# Exploring a nanobody interface with LYR motif-containing protein 2

The binder covers a mostly helical surface of Daphnia LYR motif-containing protein 2, where hydrophobic side chains lie among polar and charged ones. It is a 119-residue nanobody that makes contact through its three CDR loops and part of its framework.

Target sequence: MSSRIPKKVLTLKQFMLRQEVLNLYREVLRTAQKLDGDQKSEIIKWARSDFETHRSQTNEETIRGLLINGRQMVKELQSTIKKTM

Starting nanobody: QVQLVESGGGLVQAGGSLRLSCTASGRGFRILNMAWFRQAPGKEREFLATVGWSGGSIYYMDSVKGRFTISRDKGKNTVYLQMDSLKPEDTAVYYCTAVVLGRRLRDYWGQGTQVTVSS

A model of the two together, with the target as the first chain:
Amino acid sequence: MSSRIPKKVLTLKQFMLRQEVLNLYREVLRTAQKLDGDQKSEIIKWARSDFETHRSQTNEETIRGLLINGRQMVKELQSTIKKTM
Amino acid sequence: QVQLVESGGGLVQAGGSLRLSCTASGRGFRILNMAWFRQAPGKEREFLATVGWSGGSIYYMDSVKGRFTISRDKGKNTVYLQMDSLKPEDTAVYYCTAVVLGRRLRDYWGQGTQVTVSS
Repeated sequence: MSSRIPKKVLTLKQFMLRQEVLNLYREVLRTAQKLDGDQKSEIIKWARSDFETHRSQTNEETIRGLLINGRQMVKELQSTIKKTM
Repeated sequence: QVQLVESGGGLVQAGGSLRLSCTASGRGFRILNMAWFRQAPGKEREFLATVGWSGGSIYYMDSVKGRFTISRDKGKNTVYLQMDSLKPEDTAVYYCTAVVLGRRLRDYWGQGTQVTVSS
């Protein structure tokens, strides 16, 4: 394996942070399940796209910031959905 | 469609203060949260702070906690970033962002405002 490893090899801390990212992504999907039709579809599409965009990120500070902002957004989304249910 | 416009950037001496503003405009949308990021030359874009639009919960990255204060004015669809005790390391383009729910869920970004802190 070559120098292309510049590198996606994760430390234990980075690996655990990526698990937090995966859990957040799953929470968005779970939240979207409470919606129907086009809105559910669009939110799932957005979440998948956002996750794919950031899946290669290894910078710990960047991941932590994305988690903080993402968790805030999910709480607001959940509140919005609860209001319309 | 939503437009975000930042203002308040500029040149300031170390130890000084600046207040950034960002106003969201458009129709048919609901803001979920707004946040500030920055990008210094040659560095990755860095998250700074976020505020939930309805709930008002606020979170900061550790690097700016205690020096920067985010706030919102829901009536004006405006988020602010009060930056105190500025350091040369804070020199960057500062971006306002919003996650917005309309027909779709979308991220919007402003064009950015330059903050330069001289020693």

All structures here are computer models, and all binding effects are predicted from them rather than measured. Numbering runs sequentially along each chain, without an antibody scheme. Each round mutates the working design, the best nanobody up to that point.

## The CDR loops and the surface around target Met73

In round 1, what is the verdict on p.Val99Tyr, in CDR3, where valine packs against target Met73?

Prediction: Favourable, with improved binding, so this becomes the working design. Tyr99 keeps Met73 and reaches target Trp46, while binder Asn33 and Leu105 add packing on target Gln72 and Met73, respectively. The larger ring probably fills space that valine leaves open.

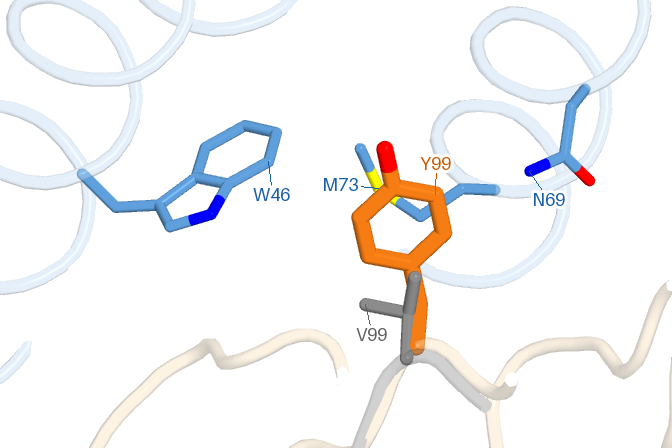
The p.Val99Tyr site near Trp46, Asn69 and Met73, with the old side chain gray, the new one orange and target residues blue. Here and below, any dashes link polar atoms that lie close in one sampled model; the text follows the consensus of the predictions, so the two can differ.

In CDR1, Asn33 hydrogen-bonds to target Asn69, including its backbone, and in CDR2, Ser57 bonds to target Gln72 and Lys75. Does p.Asn33Ile/p.Ser57His retain, exceed or fall short of the working design's binding?

Prediction: It falls far short and is dropped. Ile33 packs on the same helix but has no polar group for Asn69, and His57 keeps only the backbone bond to Gln72. Lost hydrogen bonds are the likely cost, though either mutation could be responsible.

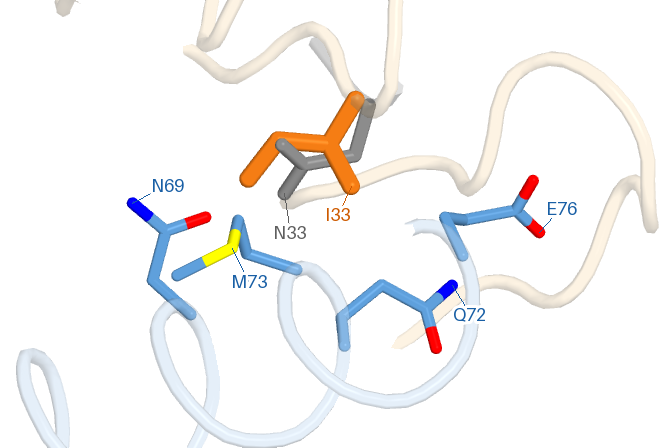
The p.Asn33Ile site with target Asn69, Gln72, Met73 and Glu76.

In CDR3, Gly102 grazes target Gln39, and Leu105 rests on target Ile43, Trp46 and Met73. Does p.Gly102Val/p.Leu105Lys compromise recognition?

Prediction: Yes, severely, and the pair is discarded. Val102 still only grazes Gln39, while Lys105 finds no stable contact. A charge probably suits this hydrophobic patch poorly, although replacing the flexible glycine may also matter.

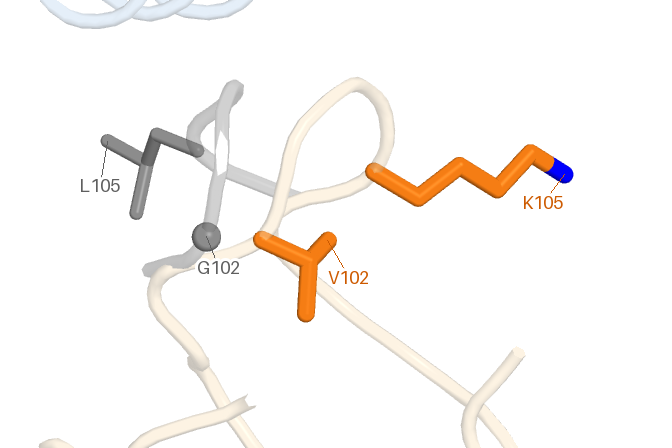
The p.Gly102Val/p.Leu105Lys sites, with the old binder laid onto the new pose and no target residue near enough to draw.

CDR1's Leu32 lies against target Met73, Glu76 and Leu77. Following p.Leu32Thr, how does the binder compare with the working design?

Prediction: It binds much worse, so leucine stays. Thr32 merely brushes Met73 and Glu76 and loses Leu77. It seems too short and polar to cover this spot.

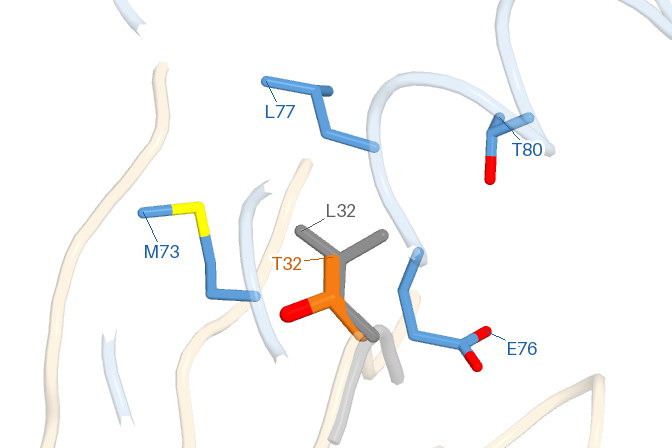
The p.Leu32Thr site with target Met73, Glu76, Leu77 and Thr80.

## CDR3 and other contacts along the target helices

What is the verdict on p.Arg103Leu, at a CDR3 position that has only slight contact with target Glu42?

Prediction: Unfavourable, with weaker binding, and arginine is kept. The nanobody adopts a different pose, with Leu103 on target Val21 and Phe51. The new hydrophobic group may favor a poorer arrangement overall, but the shift makes a local explanation uncertain.

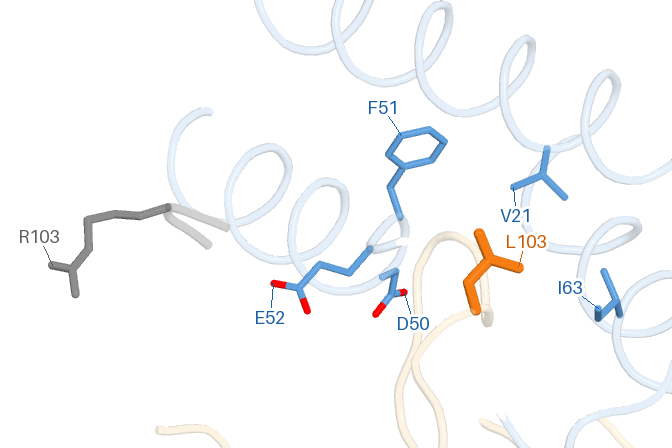
The p.Arg103Leu site near target Val21, Asp50, Phe51, Glu52 and Ile63, with the old binder laid onto the new pose.

CDR2's Tyr59 packs on target Ile68 and Gln72, and Leu105 on the Ile43, Trp46 and Met73 patch. Does p.Tyr59Phe/p.Leu105Ile match, exceed or fall short of the working design?

Prediction: It roughly matches it and is not adopted. Phe59 keeps both partners, suggesting that the hydroxyl is dispensable. Ile105 holds Ile43 and Trp46, trades Met73 for Leu77 and adds a backbone hydrogen bond to Trp46, while binder Thr50 stops packing on target Asn69. These changes may cancel out.

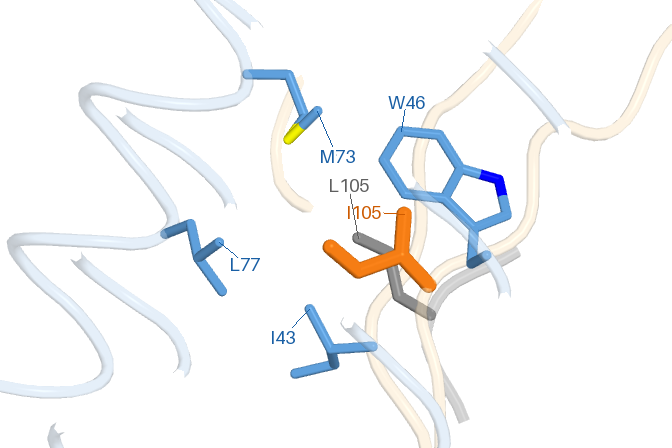
The p.Leu105Ile site with target Ile43, Trp46, Met73 and Leu77.

Arg30 in CDR1 leans on target Thr80, and Arg104 in CDR3 on target Glu42. Does p.Arg30Ser/p.Arg104Gln impair recognition?

Prediction: Yes, greatly, and both arginines stay. The variant has no reliable modelled placement, so its contacts cannot explain the result. Removing two positive charges opposite a surface with several acidic residues might contribute, but neither mutation can be singled out.

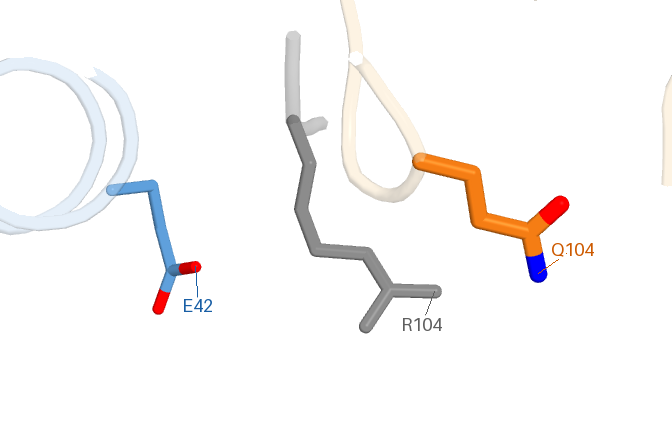
The p.Arg104Gln site beside target Glu42, with the variant laid onto the earlier design's pose.

Following p.Leu105Val alone, at the position spanning target Ile43, Trp46 and Met73, how does binding compare?

Prediction: It is worse, so Leu105 remains. Valine holds only Ile43. Although hydrophobic, it is one carbon smaller than leucine or isoleucine and apparently cannot bridge the patch.

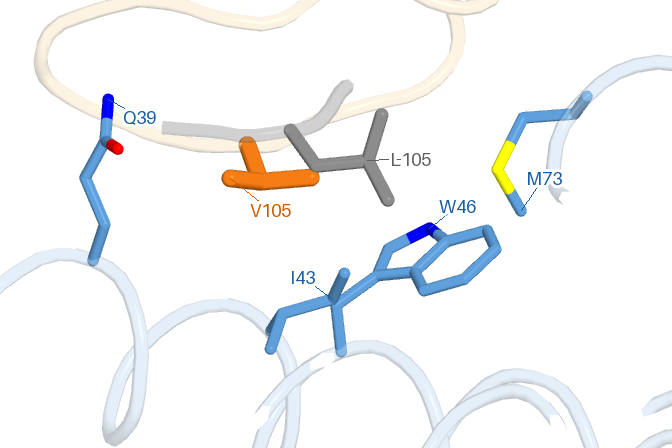
The p.Leu105Val site with target Gln39, Ile43, Trp46 and Met73.

## CDR2 and the surface from target Gln72 to Thr80

What is the verdict on p.Val51Ala, where the CDR2 valine hardly meets target Gln72?

Prediction: Neutral. Binding is about the same, and the working design stands. Alanine is just as marginal to Gln72, so there is probably little interface to lose here.

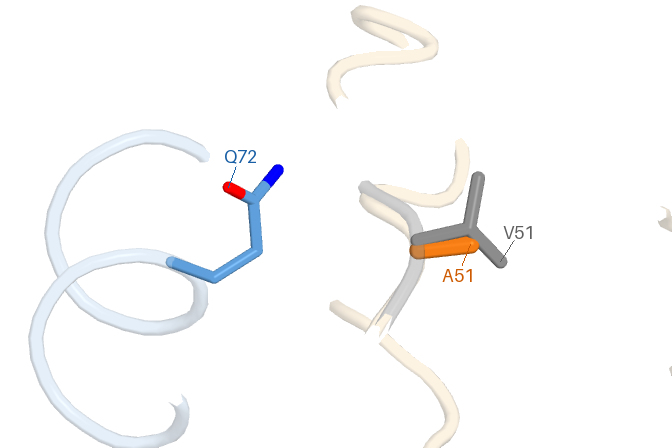
The p.Val51Ala site beside target Gln72.

Does p.Leu32Ile preserve, exceed or fall short of the binding obtained with leucine on target Met73, Glu76 and Leu77?

Prediction: It falls short and is set aside. Ile32 keeps those partners and adds Thr80, and binder Phe37, Glu44 and Ser57 gain contacts too. However, binder Asn33 loses its bond to the target Asn69 backbone and its packing on Gln72, and Thr50 no longer packs on Asn69. Branching nearer the backbone, as in threonine, may unsettle the neighboring fit.

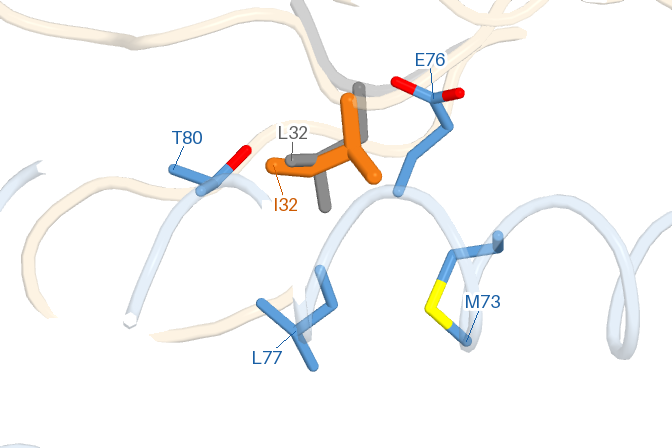
The p.Leu32Ile site with target Met73, Glu76, Leu77 and Thr80.

CDR3's Leu101 sits lightly against target Gln39, Leu77 and Thr80. Does p.Leu101Gln compromise recognition?

Prediction: Yes, badly, so leucine is retained. Gln101 brushes the same residues, and binder Thr50 loses its packing on target Asn69. Such small contact changes do not explain the size of the loss. Leucine may help shape the loop or shield Leu77 from water.

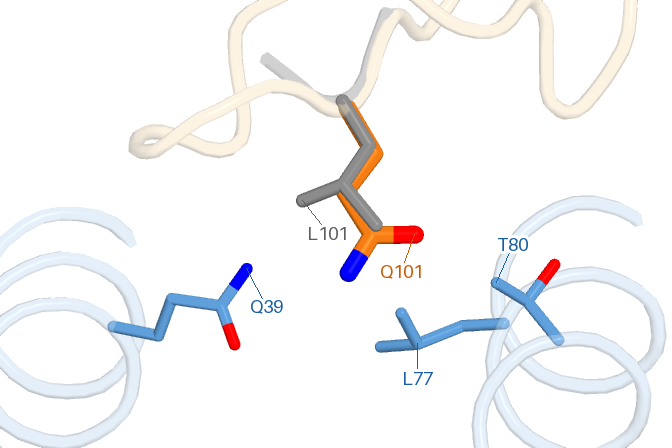
The p.Leu101Gln site with target Gln39, Leu77 and Thr80.

Following p.Leu32Arg, again replacing the leucine on target Met73, Glu76 and Leu77, how does the binder fare?

Prediction: It binds far worse and is rejected. No dependable pose emerges. Although Glu76 offers an opposite charge, a long charged side chain is probably a poor substitute for leucine between Met73 and Leu77.

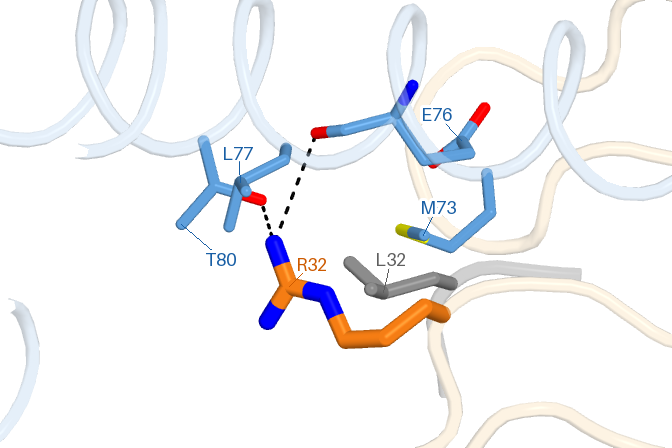
The p.Leu32Arg site with target Met73, Glu76, Leu77 and Thr80.

## CDR2 and the helix bearing target Glu42 and Trp46

CDR2's Trp53 skims target Glu76, while Leu105 covers Ile43, Trp46 and Met73. What is the verdict on p.Trp53Asn/p.Leu105Met?

Prediction: Neutral, with similar binding, and the pair is not carried forward. Asn53 remains peripheral, and Met105 keeps all three partners, consistent with a need for hydrophobic reach. Binder Gly55 loses its backbone bond to Glu76, perhaps offset by extra packing from binder Met61, Tyr99 and Leu101.

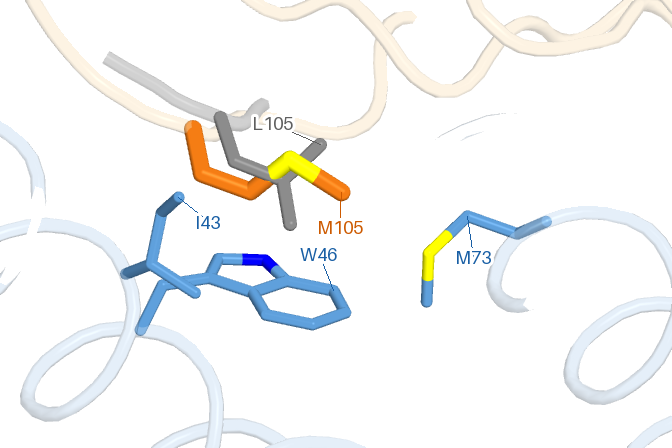
The p.Leu105Met site with target Ile43, Trp46 and Met73.

Ile58 in CDR2 scarcely contacts target Gln72, and Arg104 packs on target Glu42. Does p.Ile58Thr/p.Arg104Ser retain, exceed or fall short of the working design's binding?

Prediction: It exceeds it, and both mutations join Tyr99 in the working design. Thr58 stays marginal, whereas Ser104 keeps the packing and adds a hydrogen bond to the Glu42 backbone. A short polar side chain may fit closely against the helix, but this round cannot separate the two mutations.

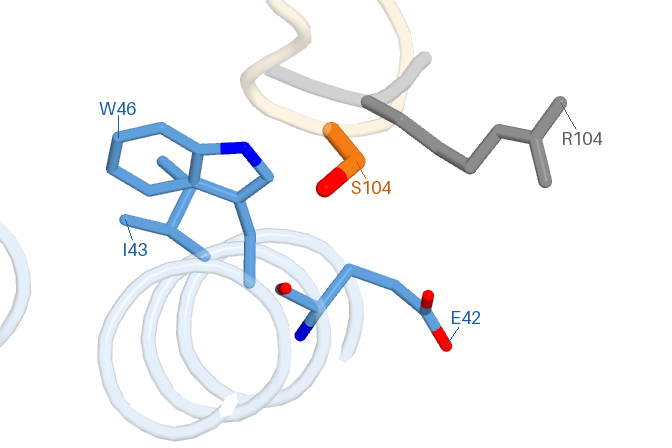
The p.Arg104Ser site with target Glu42, Ile43 and Trp46.

CDR3's Asp107 lies close to target Asp50, which is also negative. Does p.Asp107Gln compromise recognition?

Prediction: No, recognition improves, and Gln107 enters the working design. It makes only light contact with target Trp46 and Asn69, so the gain probably comes from relieving charge repulsion.

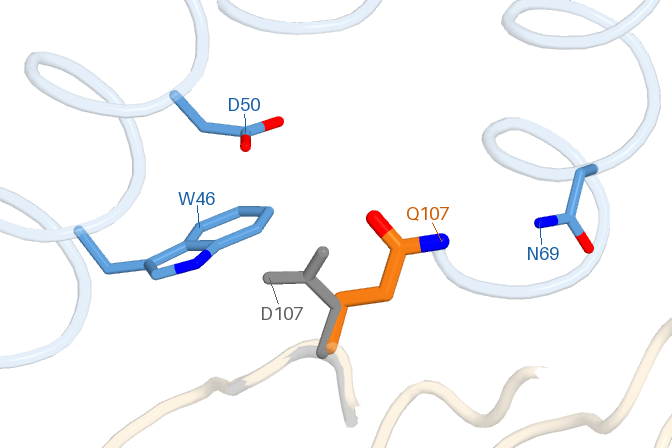
The p.Asp107Gln site with target Trp46, Asp50 and Asn69.

Ser104 now packs on target Glu42 and bonds to its backbone. Following p.Ser104Arg, how does the binder compare with the working design?

Prediction: It binds worse, so serine stays. Arginine forms a salt bridge with Glu42 but gives up the backbone bond. An exposed ion pair involving a flexible side chain may be worth less than that close contact. This single reversal supports a role for Ser104 in the earlier paired gain.

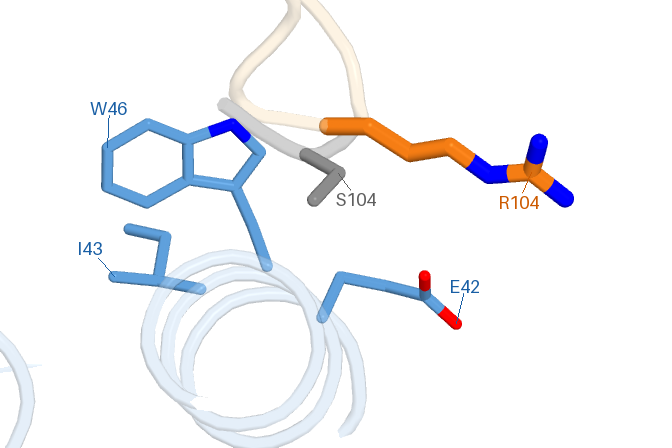
The p.Ser104Arg site with target Glu42, Ile43 and Trp46.

## What this target wants from a binder

The best design overall is p.Ile58Thr/p.Val99Tyr/p.Arg104Ser/p.Asp107Gln. It has a confidently modelled interface and is predicted to bind far better than the starting nanobody.

Final sequence: QVQLVESGGGLVQAGGSLRLSCTASGRGFRILNMAWFRQAPGKEREFLATVGWSGGSTYYMDSVKGRFTISRDKGKNTVYLQMDSLKPEDTAVYYCTAYVLGRSLRQYWGQGTQVTVSS

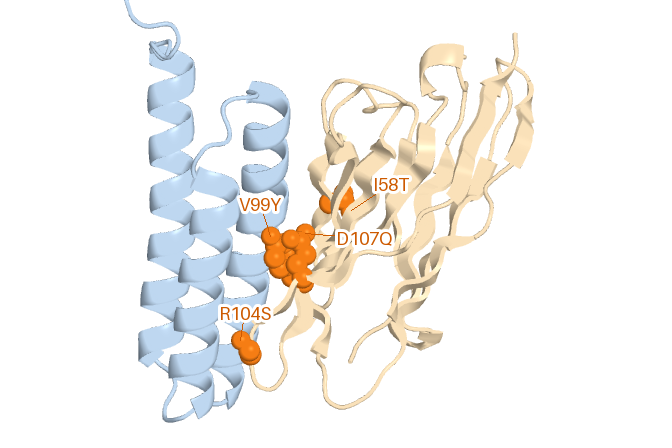
The whole final complex, with the target pale blue, the binder pale orange and side chains that differ from the start shown as orange spheres.

The predictions favor well-fitted hydrophobic cover for target Ile43, Trp46, Met73 and Leu77. On the binder, that means tyrosine at 99, leucine at 32 and 101, and leucine at 105, where isoleucine and methionine appear tolerated in paired mutations.

Around this core they favor polar contacts: binder Asn33 and Thr50 with target Asn69, the CDR2 backbone with Gln72 and Glu76, and a small serine at 104 with the Glu42 backbone. Neutral glutamine is preferred to aspartate at 107, near Asp50. In the final model, binder Arg103 also pairs with target Asp38, and the rings of Phe47 and Tyr59 cover Ile68. Binder positions 51 and 53 appear more forgiving.

The predictions argue against polar or charged replacements for the three leucines, valine at 105, isoleucine at 32 and leucine at 103. On this surface, an added contact or salt bridge can accompany weaker predicted binding when it comes at the expense of an existing hydrogen bond to the target backbone.